Substitutions in a nanobody directed at a Eubacteriales metallopeptidase family protein

Target, a metallopeptidase family protein from Eubacteriales: MVDFDQFCQIAEEINAELPASFFKELNGGVQADPNRKVHPKSVGDELVIMGEYHRDYYFGRYIVLYYGSFLQVYGNAPEEVWRRQLDHTIRHEFRHHLESLAGERDLEIEDAVRLAQYQDRYRGEF

Starting nanobody (VHH): QVQLVESGGGLVQAGGSLRLSCAASGFTFSDSSSYWYRQAPGKEREWVAAIIGDDGIMRYADSVKGRFTISRDNAKNTVYLQMNSLKPEDTAVYYCNVKFRGSAGLIRFYWGQGTQVTVSA

Co-folded model of the target and the binder:
């Protein structure tokens, strides 16, 4: 059974194998939470969230991994299973991060265009 | 071994004040970022306030800005949440949370057991 310290060590080993570019603008890092997170649409406690990607106005961009969720799903599994699933989860959340960075550039351009169009419209009325 | 113990919760009337404390052992707050979260029945845990890093940068959720103040006393190894102008919607279990930077971009969470705050109309 993998405990929280081992979970964090495995996550560190996986992170160390990722390209450094994956961490660009991930100012909040990869956060390991000992708690589980029950999915909002779960019936009872059966459906849990393993990891999340967040973009927060206050904390910026970060990934959360839920040890309690892994424990619920994989508690009796060998460490190799935990490692494989943690690797999958980490890479999945980084995909969201990389997609968000690409979309952020598009949103910044779109917002600038929208602001300019707004200002032009009301400048004519003033 | 990292341990966080919250205290200071209780029952208070709307408009009142409470001061929550989070005492730590097994680490030093000046080396970490400290957070207050809260969870009301049937709701997800939500962030309330943070005091970040060695320079002690403070952040607040919009719902509490101007009413709550986070602070840190390094001599007592304690983080505080001063809650003023309390509203019934502030009723929740309040949790102390600390995040430690590990290696390879990993950050580890530690949570306290929580302290109940109840604000009556």

The site comprised a target helix (D5, C8, E12, N15, A16), a neighbouring strand (V30 to D33) and a patch at Y58 and F59. In the starting design, binder CDR3 residues G105, I107 and F109 paired with the strand through backbone hydrogen bonds, while S103, A104, L106 and R108 met the helix. From the binder framework, W47 and D62 reached the patch, and W111 touched target D33 and P34. Residues are numbered sequentially along each chain, not by an antibody scheme.

All structures and effects on binding described here were computed, and none was measured experimentally. Each candidate was made from, and compared with, the best design so far, called the incumbent.

The first candidate combined R59Y with R108S and was predicted to be severely damaging. Binder R108 had formed salt bridges with target D5 and E12 and rested against C8, whereas R59, in CDR2, had no stable contact. The candidate could not be placed confidently on the target. Loss of the positive charge facing the acidic helix was the likelier cause, although neither substitution was tested alone.

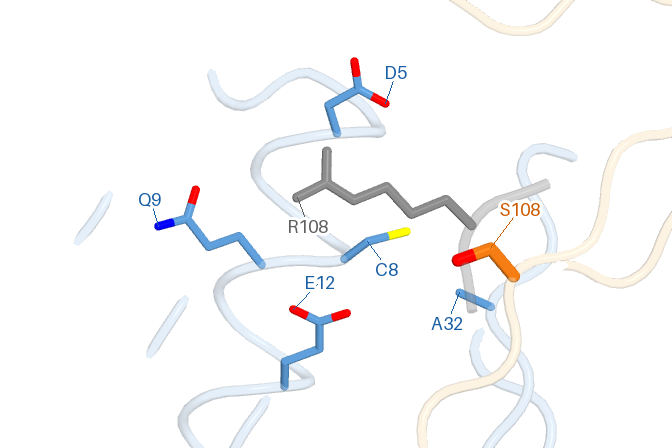
Binder R108S near target D5, C8 and E12, with the old side chain in gray, the new one in orange and target residues in blue. These views use one predicted model apiece and draw its polar contacts as dashes; the text goes by what most predictions agree on, which may be fewer bonds.

L106N, in CDR3, sharply reduced predicted binding. The leucine had lain between helix and strand, against target C8, E12 and V30, and no reliable pose was found with asparagine. A polar amide probably suited this largely nonpolar recess poorly.

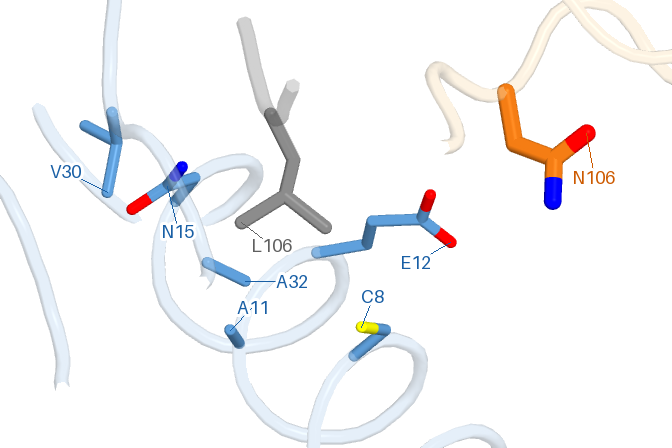
Binder L106N, laid onto the earlier design's pose, among target C8, E12 and V30.

Together, Y35Q and A104N were predicted to be tolerated, without displacing the incumbent. Binder position 35, in CDR1, only grazed target F59 with either side chain. Binder N104 kept alanine's packing against target E12 and A16 and its backbone hydrogen bond to N15, but exchanged packing on N15 for a hydrogen bond to the E12 backbone.

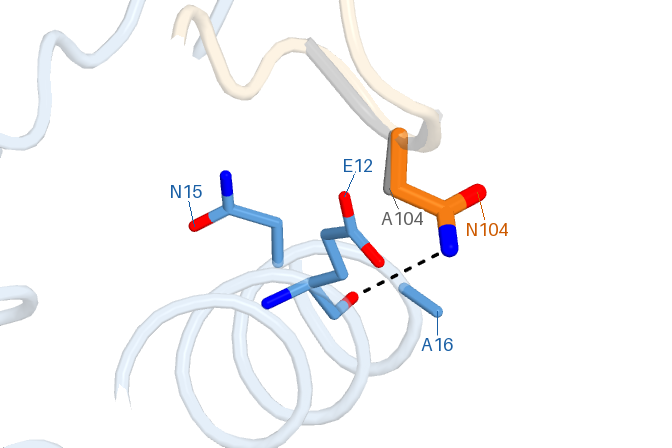
Binder A104N beside target E12, N15 and A16.

L106I was predicted to be harmful. Leucine's fit against target C8, E12 and V30 gave way to an uncertain pose. Isoleucine is similarly large and hydrophobic but branches nearer the backbone, which suggested that shape mattered in this recess.

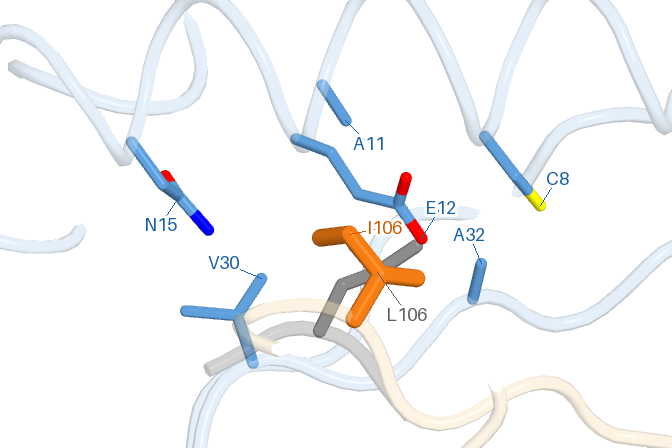
Binder L106I with target C8, A11, E12 and V30.

With S103R, predicted binding was improved. Serine had hydrogen-bonded to target E12 through both backbone and side chain. Arginine kept the backbone bond, lay against the glutamate and formed a salt bridge with it, so its length and its charge may both have helped. This candidate became the incumbent.

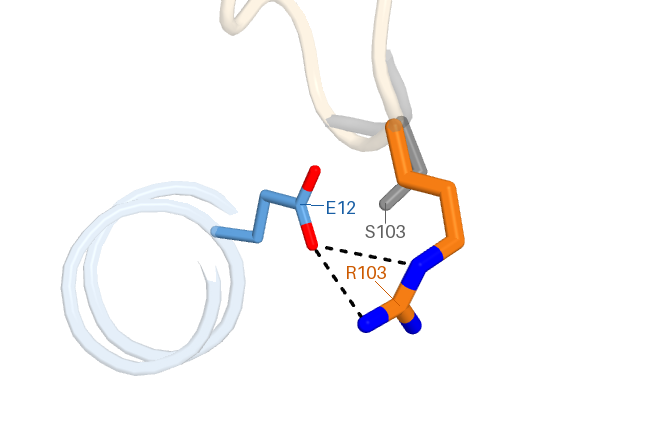
Binder S103R next to target E12.

Y35F left predicted binding essentially unchanged and was not retained. In the new incumbent, binder Y35 packed against target F59, and phenylalanine did likewise, implying that the hydroxyl contributed little.

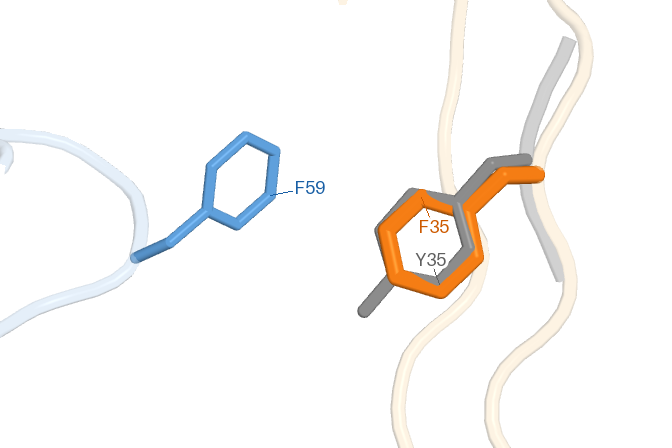
Binder Y35F next to target F59.

A104V was predicted to be damaging. Valine preserved the backbone hydrogen bond to target N15 and the packing against N15 and A16, but lost alanine's contact with E12. Since asparagine had been accommodated in an earlier pair, branching close to the backbone seemed a likelier problem than size alone.

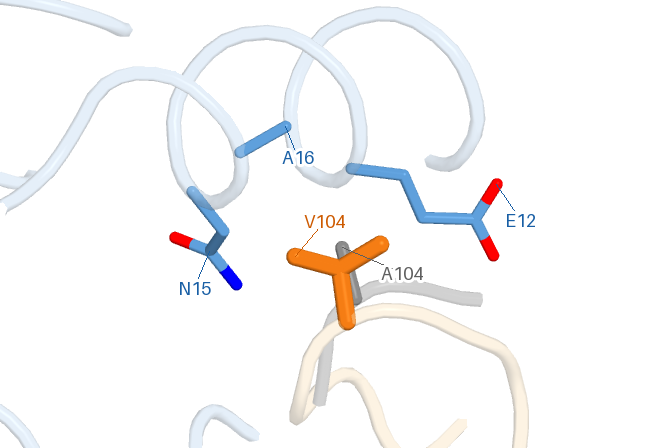
Binder A104V alongside target E12, N15 and A16.

F109W was predicted to be strongly advantageous. Phenylalanine had covered target Q31, A32 and D33 while pairing with the A32 backbone. Tryptophan kept these interactions, extended to target V64 and hydrogen-bonded to Q31. Its larger ring system, with an NH donor, plausibly matched this partly polar strand surface better. The substitution joined S103R in the incumbent.

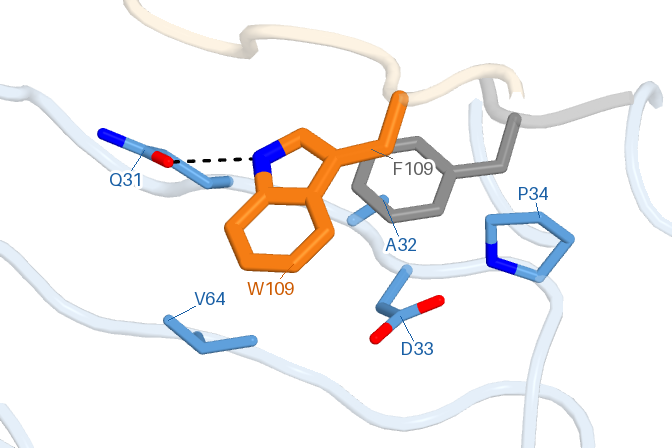
Binder F109W with target Q31, A32, D33 and V64.

The pair G102L and I107V was predicted to be harmless, but was not carried forward. Binder L102 packed against target E12, which glycine had only brushed. Binder V107 kept the backbone pairing with target V30 and A32 and the contact with Q31, but lost F126. Elsewhere, binder R108 gained contact with target F4, binder R103 stopped packing against E12, and binder K99 lost a hydrogen bond to Q31. Gains and losses may have cancelled.

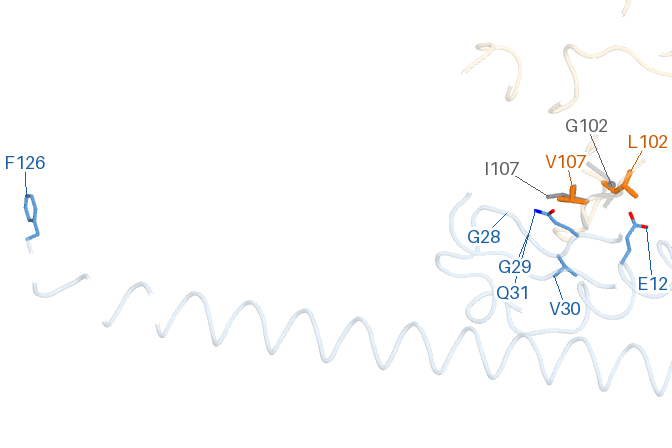
Binder G102L and I107V near target E12, V30, Q31 and F126.

I107V alone also left predicted binding about the same, and the incumbent stood. Strand pairing again survived, while the contact with target F126 and the bond from binder K99 to target Q31 disappeared. Neither lost interaction therefore appeared essential.

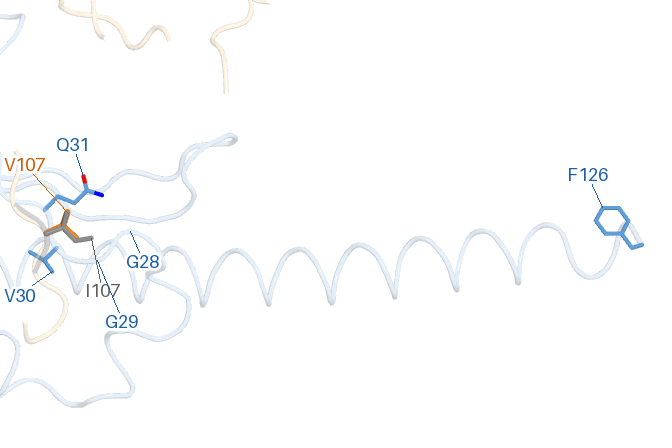
Binder I107V near target V30, Q31 and F126.

D55G, in CDR2, was predicted to be tolerated and was not kept. Neither residue touched the target consistently. The bond from binder K99 to target Q31 was again lost without evident cost.

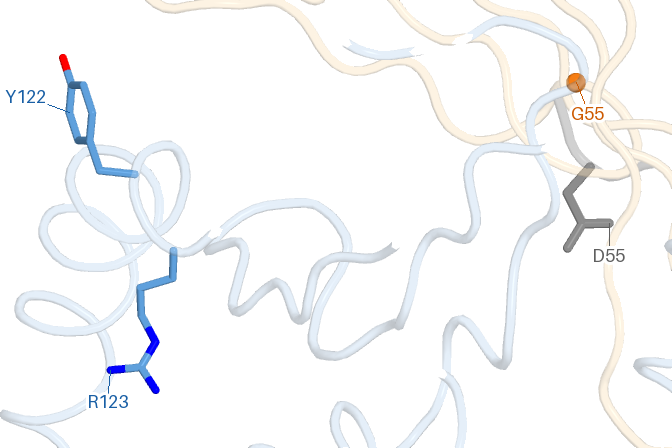
Binder D55G with target Y122 and R123.

Predicted binding was about unchanged by W109K, so tryptophan stayed. Lysine retained the packing along target Q31 to D33 and the hydrogen bonds to Q31 and A32, and traded the V64 contact for a salt bridge with D33. Binder Y110 gained contact with target F4, while binder D62 and K99 lost hydrogen bonds to target Y58 and Q31, respectively. A long side chain ending in a complementary charge could apparently stand in for the large ring.

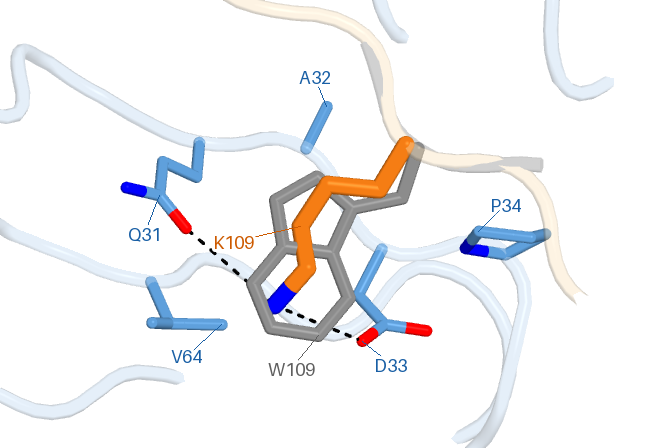
Binder W109K beside target Q31, D33 and V64.

Y35M with R108L was predicted to be very harmful. Binder M35 still packed against target F59, and binder L108 still touched target C8, but the salt bridge to D5 was gone. Binder R103 also lost its packing and salt bridge with target E12, and binder A104 its backbone bond to target N15. As with the pair containing R108S, this pointed to R108 as an anchor on the helix, though a contribution from Y35M could not be excluded.

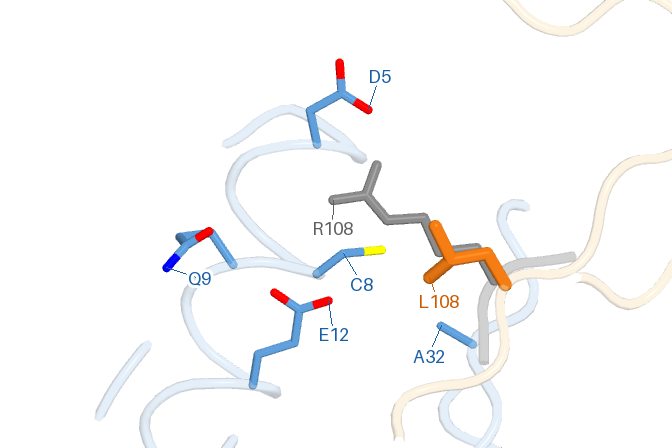
Binder R108L near target D5, C8 and E12.

Combining R59N and L106R greatly reduced predicted binding. In the incumbent, binder R59 lay against target Y58 and binder L106 against target C8, E12 and V30, whereas the candidate had no dependable pose. A charge in the leucine's recess was a plausible cause, given the earlier substitutions there, but its effect was not separated from that of R59N.

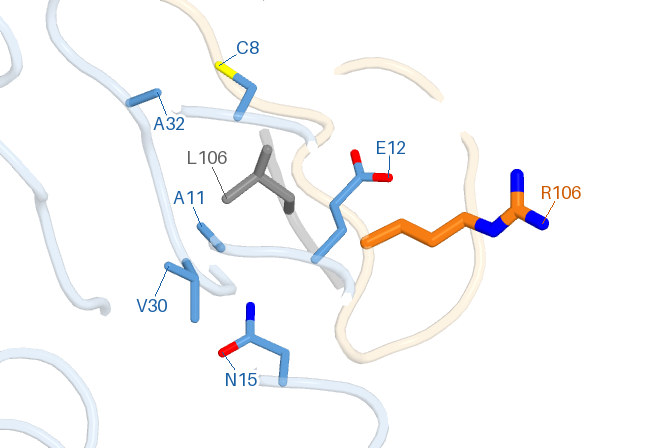
Binder L106R among target C8, E12 and V30.

R103K with I107Y was predicted to be helpful, and both were adopted. Binder K103 kept the backbone bond and packing with target E12 but not the salt bridge. Binder Y107 maintained the strand pairing and the contact with target Q31, and touched G28 instead of F126. Binder framework residue E44 gained a salt bridge with target K37, while binder K99 lost its bond to Q31. The tyrosine may have covered the start of the strand better, but neither substitution could be credited individually.

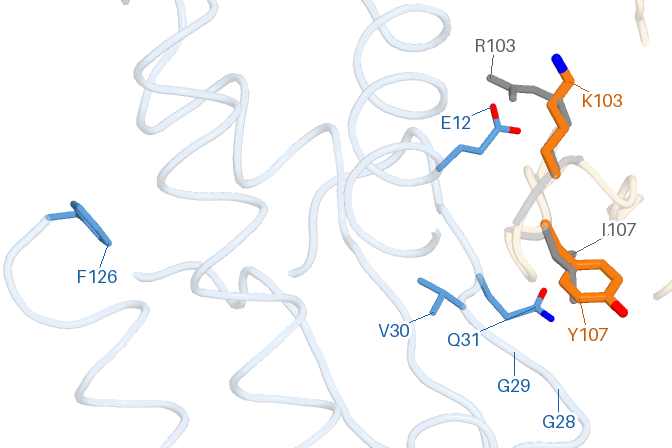
Binder R103K and I107Y with target E12, G28, Q31 and F126.

This candidate was the best overall, differing from the start by S103K, I107Y and F109W. Its interface was modelled with confidence, and its predicted binding was greatly improved over that of the starting design.

Final nanobody: QVQLVESGGGLVQAGGSLRLSCAASGFTFSDSSSYWYRQAPGKEREWVAAIIGDDGIMRYADSVKGRFTISRDNAKNTVYLQMNSLKPEDTAVYYCNVKFRGKAGLYRWYWGQGTQVTVSA

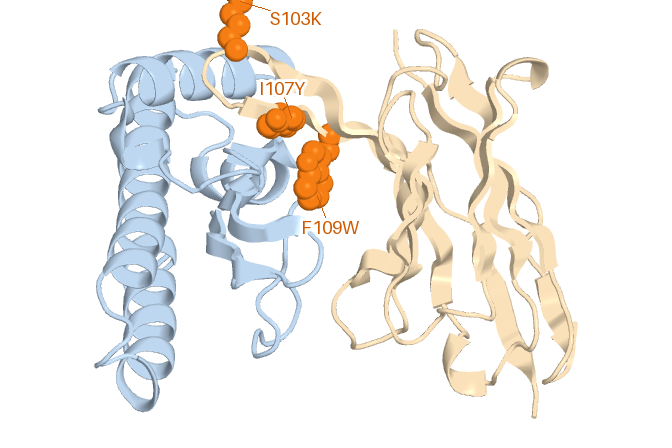
The final complex, with the target in pale blue, the binder in pale orange and side chains that differ from the start as orange spheres.

Overall, the predictions favored a CDR3 that paired its backbone with target V30 and A32 through binder positions 105, 107 and 109 while holding the adjacent helix. Toward the helix, they favored leucine at binder 106, a small residue such as alanine at 104, a long basic side chain at 103 against target E12 and, on the evidence of paired substitutions, arginine at 108 facing target D5. Along the strand, they favored tryptophan or lysine at binder 109, each able to pack and donate a hydrogen bond, and tyrosine at 107 when accompanied by K103. Binder Y35, W47, R59 and D62 covered target Y58 and F59, and binder W111 met target D33 and P34. The predictions argued against polar or differently branched residues at binder 106, valine at 104 and, probably, removal of the positive charge at 108.